An isoleucine in a β-strand lies at the heart of this binding site, just past a short, glycine-rich turn. It belongs to a bacterial carboxypeptidase regulatory-like domain-containing protein, and the binder facing it is a nanobody. Structures and outcomes here are all computed, so every statement about binding is a prediction with no affinity measurement behind it.

The target sequence, possibly a single domain: MRKLLTAALLALTTPLMAAEATGSIAGAADAGAQIVVTNIGSGEIIGIMVRDDGTYRAEGLKPGRDRIVETGPHHAPREVGVNAGKESQVDLAARK

The starting nanobody: QVQLQESGGGLVQAGGSLRLSCAASGNISSNSPMGWYRQAPGKEREFVASILWNGDTLYADSVKGRFTISRDNAKNTVYLQMNSLKPEDTAVYYCAVKRLGRALYSRANIYWGQGTQVTVSS

Modelled complex:
């Protein structure tokens, strides 16, 4: 009887544990929206869901320039510098 | 799963233009970011341009002002108009489609095309 391998594995995205090599972006945004962060140098994209209290935090980001935008109509993207060990504050809620 | 079909590469003289196309099919949504990367022989693959579903674009500094990315959401197709081509633009150009999950924090899965050669002669 042939054994089926269970190459189980997890596509575990390891939370980024190397704090010294990464930075973060945080701020206010529309609750329930998704924030899209794109590293300009590599083109890597992550998605962050905005919490019910209207806050978001994108952590574990490689140092560099990022483009960040809230999904949905009428949201302009922002460019943000990410530095290792630092958190940038960027508010993305809809324009006043 | 996602399937990508690239076209439009070729040989062109410096100063010339090419337009690349990439049709994406399979399990993608209209919210999938799309883009282009390139790799010259002996070099690492580098980002060229990306476009979000809402039309927001991003360009590498080396191509800004010369290349224009666009997309047709109804066809899940992304285009790269390359003008004022230079020998330094010679590379295999790869289409990329990215798919985001709905977790609180998710990295996009990236799907690559097979690449199309662009050669710019002096």
């Amino acid at each position: 009887m042939r054994k089926l391998l269970t190459a189980a594995l997890l596509a575990l995205t390891t939370p980024l544990m190397a704090a010294e090599a990464t930075g973060s972006i945080a701020g206010a945004a529309d609750a329930g929206a998704q924030i899209v962060v794109t590293n300009i140098g590599s083109g890597e994209i992550i998605g962050i869901m905005v919490r019910d209290d209207g806050t978001y935090r994108a952590e574990g980001l490689k140092p560099g320039r990022d483009r960040i935008v809230e999904t949905g109509p009428h949201h302009a993207p922002r460019e943000v510098g990410v530095n290792a060990g630092k958190e940038s504050q960027v508010d993305l809620a809809a324009r006043k | 799963q996602v399937q990508l079909q690239e076209s439009g590469g070729g040989l062109v003289q410096a100063g010339g233009s090419l337009r690349l196309s990439c049709a994406a099919s399979g399990n993608i949504s209209s919210n999938s970011p799309m883009g282009w990367y390139r790799q010259a022989p002996g070099k690492e693959r580098e980002f060229v341009a990306s476009i979000l579903w809402n039309g927001d674009t991003l360009y590498a500094d080396s191509v800004k002002g010369r290349f224009t990315i666009s997309r047709d959401n109804a066809k899940n197709t992304v285009y790269l108009q390359m003008n004022s081509l230079k020998p330094e633009d010679t590379a295999v150009y790869y289409c990329a489609v990215k798919r985001l999950g709905r977790a609180l924090y998710s990295r996009a899965n990236i799907y690559w095309g097979q690449g199309t050669q662009v050669t710019v002669s002096s």

Numbering runs sequentially along each chain and follows no antibody scheme. That isoleucine is the target's I45, touched by the nanobody's P33 in CDR1 and K98 in CDR3. Further along, CDR3 makes backbone hydrogen bonds to the same strand, while CDR2 covers the target's V36, T38, I40 and R67. Every swap is in the nanobody, and each mutant is built on and compared with the current lead, initially this starting design.

## N54R and K98L

What happens when N54 in CDR2, which grazes the target's H75, becomes arginine, and K98, which rests on I45, becomes leucine? Predicted binding is sharply reduced, and the starting design stays. The mutant has no reliable pose, so there are no new contacts to read, and either swap could be responsible.

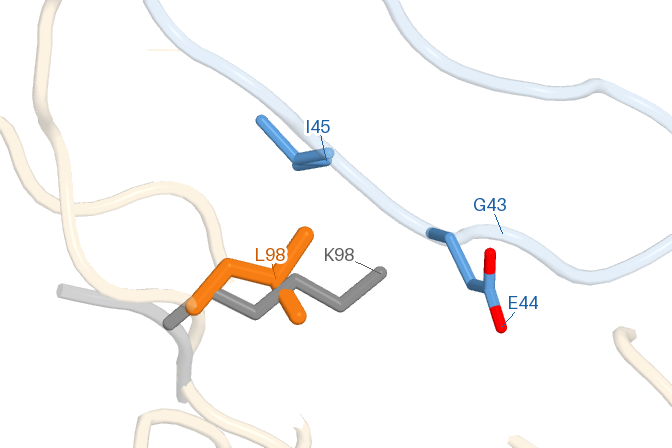
K98L laid onto the earlier pose near G43, E44 and I45, with the old side chain gray, the new one orange and target residues blue. These views use one predicted model apiece and draw its polar contacts as dashes; the text counts only contacts that most of the models share.

## L100D

L100 in CDR3 lies against the target's Q34 and V36, so can aspartate take its place? This mutant also fails to settle into a credible pose, and predicted binding is greatly reduced. A likely reason is the cost of stripping water from a charged group to seat it on a largely nonpolar surface.

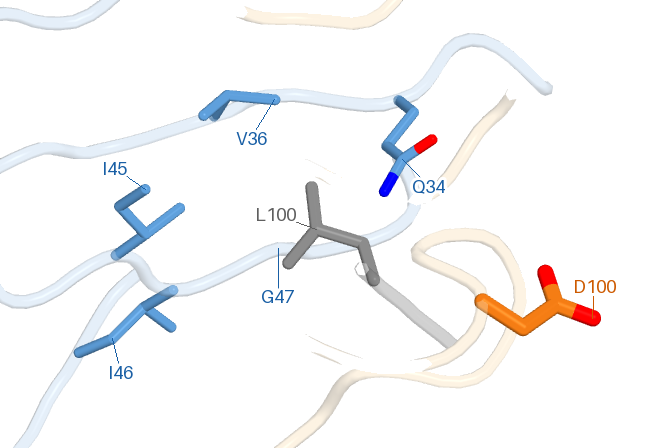
L100D with target residues Q34, V36, I45, I46 and G47.

## Y105V

Y105 in CDR3 covers the target's I46 and I48 and hydrogen-bonds to the backbone of E59. How does the much smaller valine compare? Predicted binding is improved, and Y105V becomes the current lead. Valine trades those contacts for one with A58, while the nanobody's L58 loses touch with R67. Valine favors extended backbones, which may suit a loop running alongside a target strand.

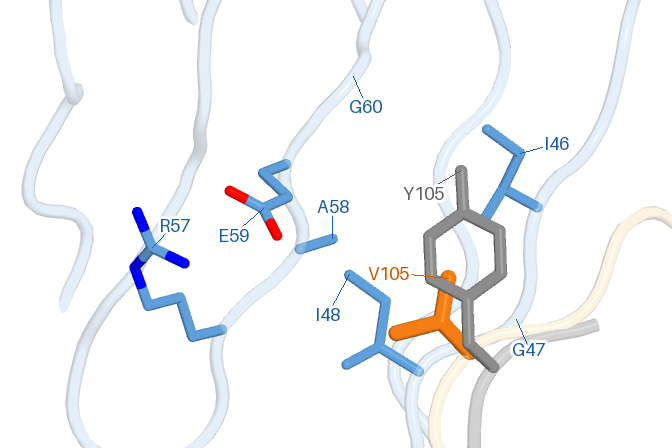
Y105V with the target's I46, I48, A58 and E59.

## P33R and R102N

P33 sits against I45, and R102 in CDR3 against the target's M49. What do arginine and asparagine do in their respective places? Together they reduce predicted binding, so neither is kept. R33 reaches both V36 and I45, but N102 only brushes M49, and the nanobody's A108 loses its backbone hydrogen bond with I45. Looser strand pairing may be the cost, though it cannot be assigned to one swap.

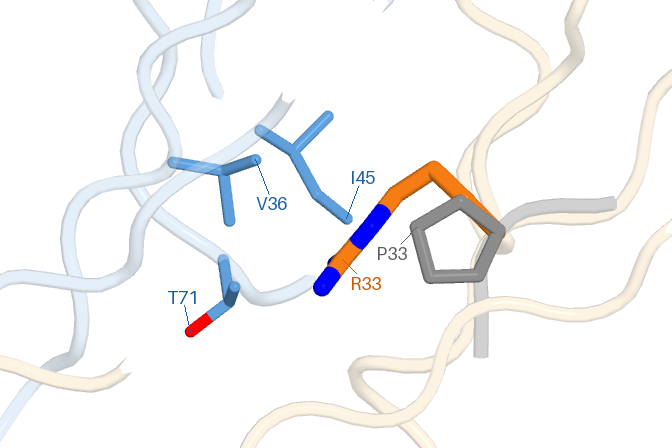
P33R with target residues V36, I45 and T71.

## L104D

In CDR3, L104 meets the target's M49 through both a backbone hydrogen bond and its side chain. What if it becomes aspartate? The result is reduced predicted binding. The hydrogen bond survives, but the side-chain contact goes, and gains elsewhere (Y37 against the target's G43, L58 against R67) do not compensate. Methionine probably prefers a hydrophobic neighbor.

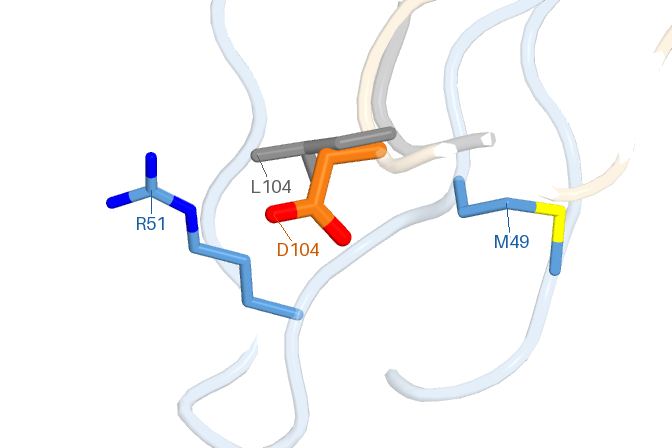
L104D with target residues M49 and R51.

## R107K

In the current lead, R107 of CDR3 forms a salt bridge with the target's E44. Is lysine equivalent? Predicted binding is reduced despite the conserved charge. K107 makes no salt bridge and merely skims I45 and I46. Arginine's longer reach and broad guanidinium group seem better placed to meet the glutamate.

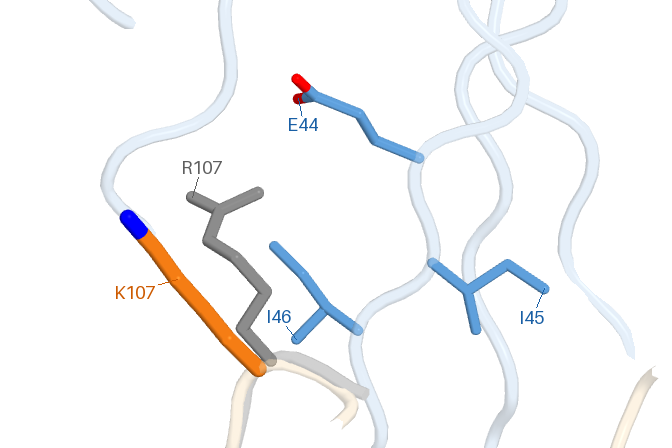
R107K with target residues E44, I45 and I46.

## N31T and K98H

N31 in CDR1 has no lasting contact with the target, while K98 touches I45 and hydrogen-bonds to the backbone of G43. How do threonine at 31 and histidine at 98 fare? The pair improves predicted binding, and both carry forward. T31 stays clear of the target, and H98 keeps I45 but gives up the hydrogen bond. These contacts do not explain the gain, and neither swap can claim it alone.

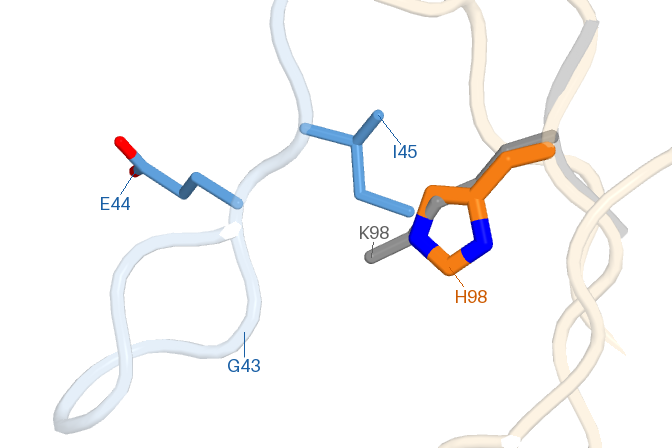
K98H with target residues G43, E44 and I45.

## S106G

S106 in CDR3 hydrogen-bonds to the target's G47, backbone to backbone. Does its side chain matter? With glycine here, predicted binding is strongly reduced. G106 loses the bond and hardly meets I46 and G47, while L100 comes off I45 and V105 off A58. Glycine's flexibility may let this stretch drift out of its strand-like shape.

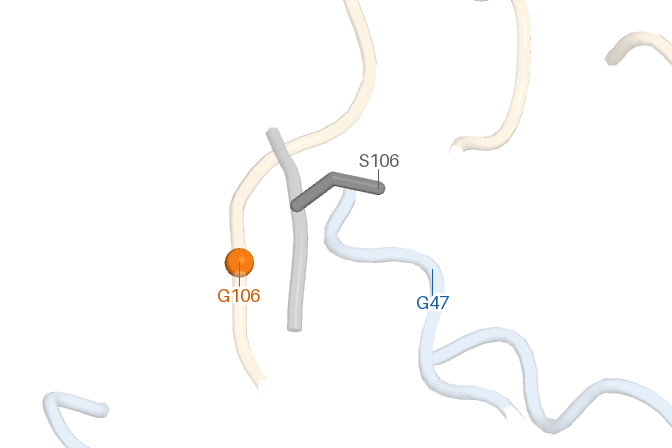
S106G with target residue G47.

## P33N

What does asparagine offer in place of P33, whose ring rests on I45? It brings a large reduction in predicted binding. N33 leaves I45 and only grazes V36. CDR3 rearranges too, with L100 meeting G47 and V105 moving from A58 to I48. Proline probably supplies both a compact nonpolar surface and a restraint on CDR1, and asparagine supplies neither.

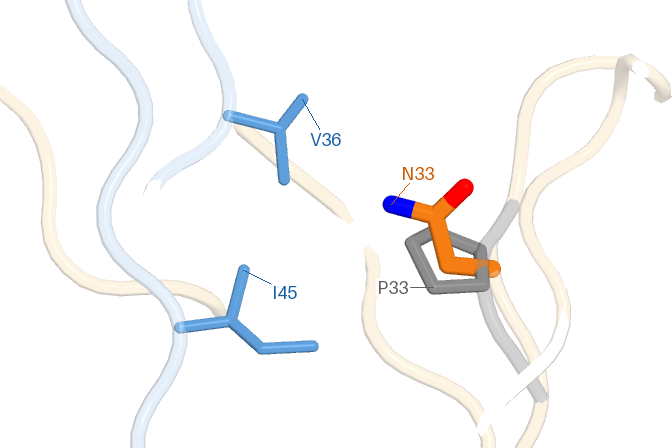
P33N with target residues V36 and I45.

## S106L

What about leucine at S106, the backbone partner of the target's G47? Predicted binding is again much reduced. L106 loses that bond and makes only glancing contact with I46, G47 and I48. L104 also loses its backbone bond to M49, and L100 leaves V36 and I45. Taken with the glycine result, this suggests the position needs a small side chain that still restrains the backbone.

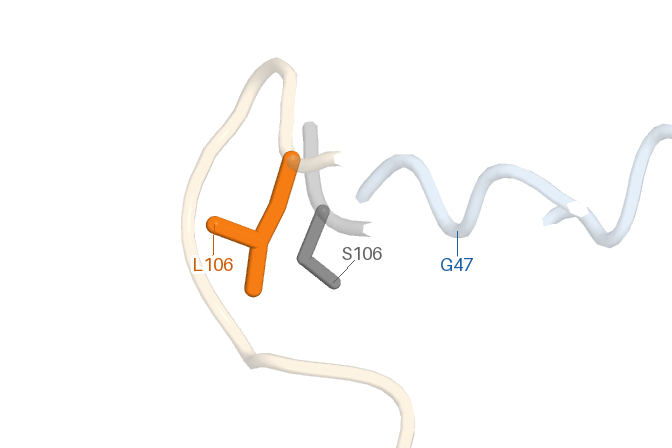
S106L with target residue G47.

## D56K

D56 in CDR2 lies against the target's P77. What follows if lysine reverses its charge? Predicted binding is heavily reduced. K56 keeps P77 and adds a hydrogen bond to the backbone of H75, but L100 loses V36 and I45. The target's R67 is nearby, so repulsion between positive charges may outweigh the new bond.

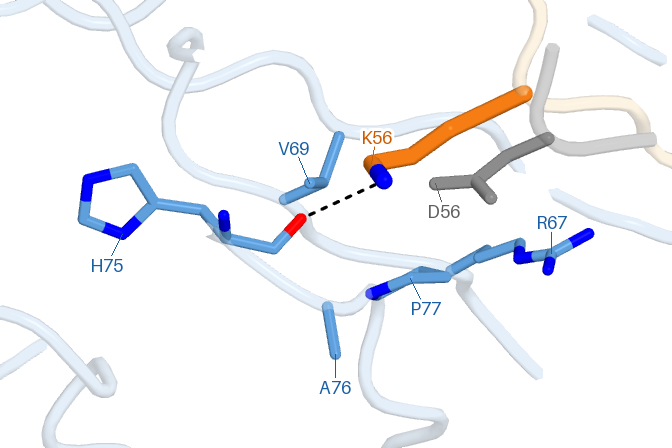
D56K with target residues R67, V69, H75 and P77.

## T57I and V105F

T57 in CDR2 hydrogen-bonds through its backbone to the target's R67, and V105 touches A58. Where do the larger isoleucine and phenylalanine take the design? Predicted binding is reduced, and the current lead stands. I57 loses the bond and scarcely reaches R67, F105 settles on I46 and I48 as tyrosine did, and L100 leaves V36. Either the missing bond or the returning aromatic ring could account for the decline.

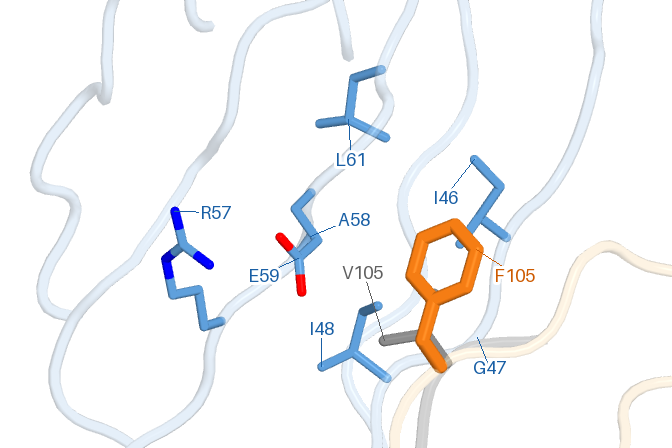
V105F with the target's I46, I48 and A58.

## P33E and W53Y

P33 touches I45, and W53 in CDR2 spans the target's V36 and T71. Can glutamate and tyrosine fill those roles? This mutant's predicted binding is reduced, and its pose shifts. E33 still meets I45, but Y53 finds no stable partner. H98 gains a bond to the G43 backbone and L100 meets I46 and G47, while framework residue F47 leaves S42 and G43 and T57 loses its bond to R67. Tryptophan's larger ring may help anchor the pose, though the swaps are not separated.

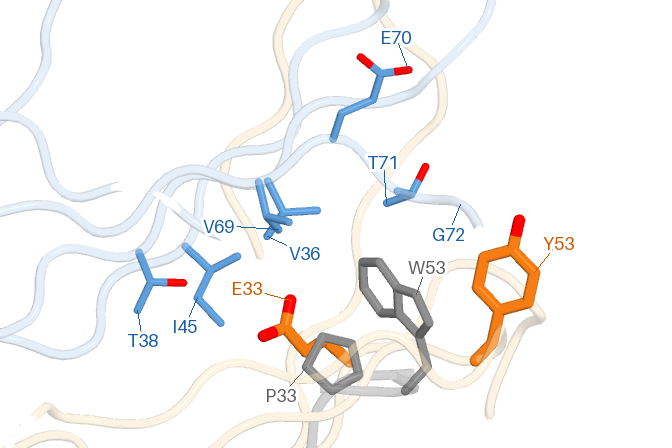
P33E and W53Y with the target's V36, I45 and T71.

## H98L

H98 rests on I45, so how does a purely hydrophobic leucine do there? Predicted binding is reduced by a wide margin. L98 still touches I45, and R107 gains a bond to the target's G60 backbone, but L100 loses V36 and I45, and V105 loses A58. Lysine and histidine both have polar groups that may help organize CDR3. This would also fit the earlier mutant containing K98L.

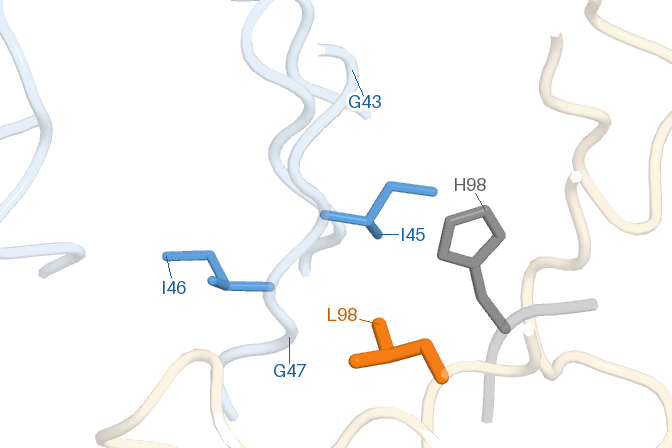
H98L with target residues G43, I45, I46 and G47.

## L58T

L58 in CDR2 contacts the target's T38, I40 and R67. What changes with the smaller, more polar threonine? Predicted binding is greatly improved, making this the current lead. T58 keeps the same partners, while F47 gains I40, L52 gains V36 and D56 gains V69. In CDR3, L100 leaves V36 and G101 loses its backbone bond to Q34. The shorter side chain probably lets CDR2 and the adjoining framework sit closer to the target.

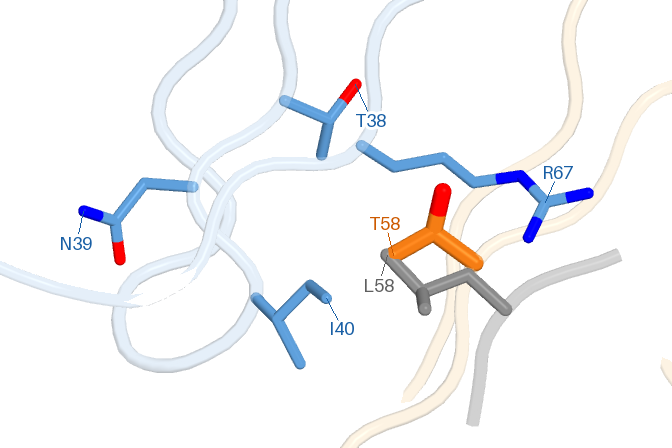
L58T with target residues T38, N39, I40 and R67.

## T58I

T58 touches T38, I40 and R67, and isoleucine shares its β-branched shape. Are the two interchangeable? Isoleucine reduces predicted binding, so threonine stays. The direct partners are the same, but L52 loses V36 and D56 loses V69, even as W53 gains V69 and L100 and G101 recover their earlier contacts. Threonine's advantage seems to come from its size or hydroxyl group, since branching alone does not reproduce it.

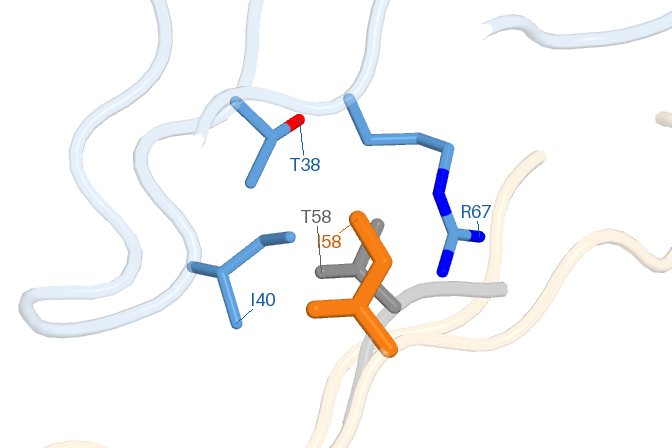
T58I with target residues T38, I40 and R67.

## T58L and V105Y

With T58 on T38, I40 and R67, and V105 on A58, what does restoring the original leucine and tyrosine do? Predicted binding is steeply reduced. L58 keeps those partners, Y105 returns to I46, I48 and the E59 backbone, and Y37, G101 and R102 pick up contacts. However, L52 leaves V36, and D56 loses both V69 and a salt bridge with R67. The result agrees with the earlier single swaps, which favored the smaller residue at each position.

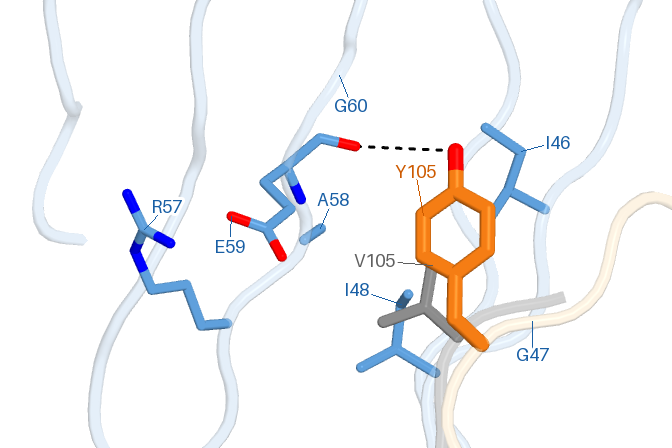
V105Y with the target's I46, I48, A58 and E59.

## S50R and Y59Q

In CDR2, S50 only brushes the target's T38, and Y59 its I40. What do arginine at 50 and glutamine at 59 bring? Predicted binding is reduced, and both are dropped. R50 hydrogen-bonds to the G43 backbone and lies against G43 and I45, Q59 remains marginal at I40, and G101 regains its bond to Q34. The added contacts leave the decline unexplained, although confining a bulky, charged arginine could carry a cost.

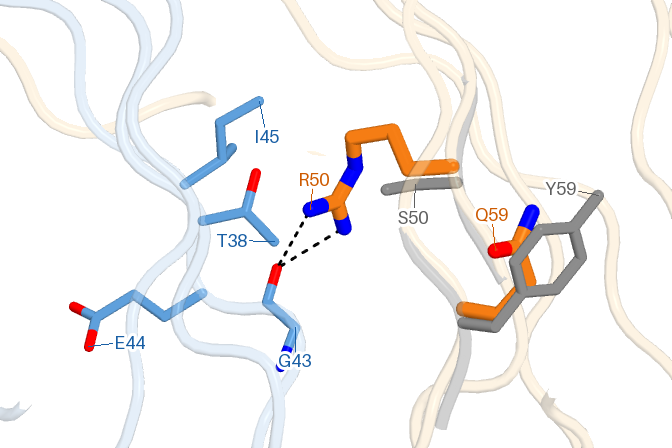
S50R and Y59Q with target residues T38, G43, E44 and I45.

## The resulting design

The best design overall carries N31T, L58T, K98H and Y105V. Its predicted binding is greatly improved over the start, and its interface is modelled with confidence.

Its sequence: QVQLQESGGGLVQAGGSLRLSCAASGNISSTSPMGWYRQAPGKEREFVASILWNGDTTYADSVKGRFTISRDNAKNTVYLQMNSLKPEDTAVYYCAVHRLGRALVSRANIYWGQGTQVTVSS

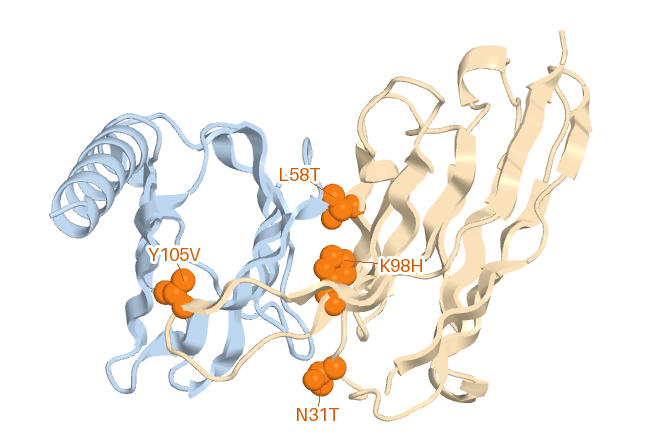
The whole final complex, with the target pale blue, the nanobody pale orange and side chains that differ from the start as orange spheres.

The predictions favor a binder that pairs with the target's strand, here through backbone bonds from L104 to M49, S106 to G47 and A108 to I45. Along that stretch of CDR3, they prefer hydrophobic leucine at 100 and 104, compact valine at 105 facing A58, serine at 106, and arginine at 107 to reach E44. Proline at 33 and histidine at 98 are the favored partners for I45.

In CDR2, the models favor a small threonine at 58 against T38, I40 and R67, and an acidic residue at 56 near R67. The lead also keeps W53 over V36 and T71 and the backbone bond from T57 to R67, though both were changed only alongside other swaps. From the framework, Y37 and F47 hold the turn around G43, and D61 pairs with the target's R65.

The predictions argue against aspartate at 100 or 104, lysine at 56 or 107, asparagine at 33, leucine at 98, glycine or leucine at 106, and extra bulk at 58 or 105. Several mutants add a hydrogen bond and still lose predicted binding, so a new contact is best judged by what happens to the rest of the interface.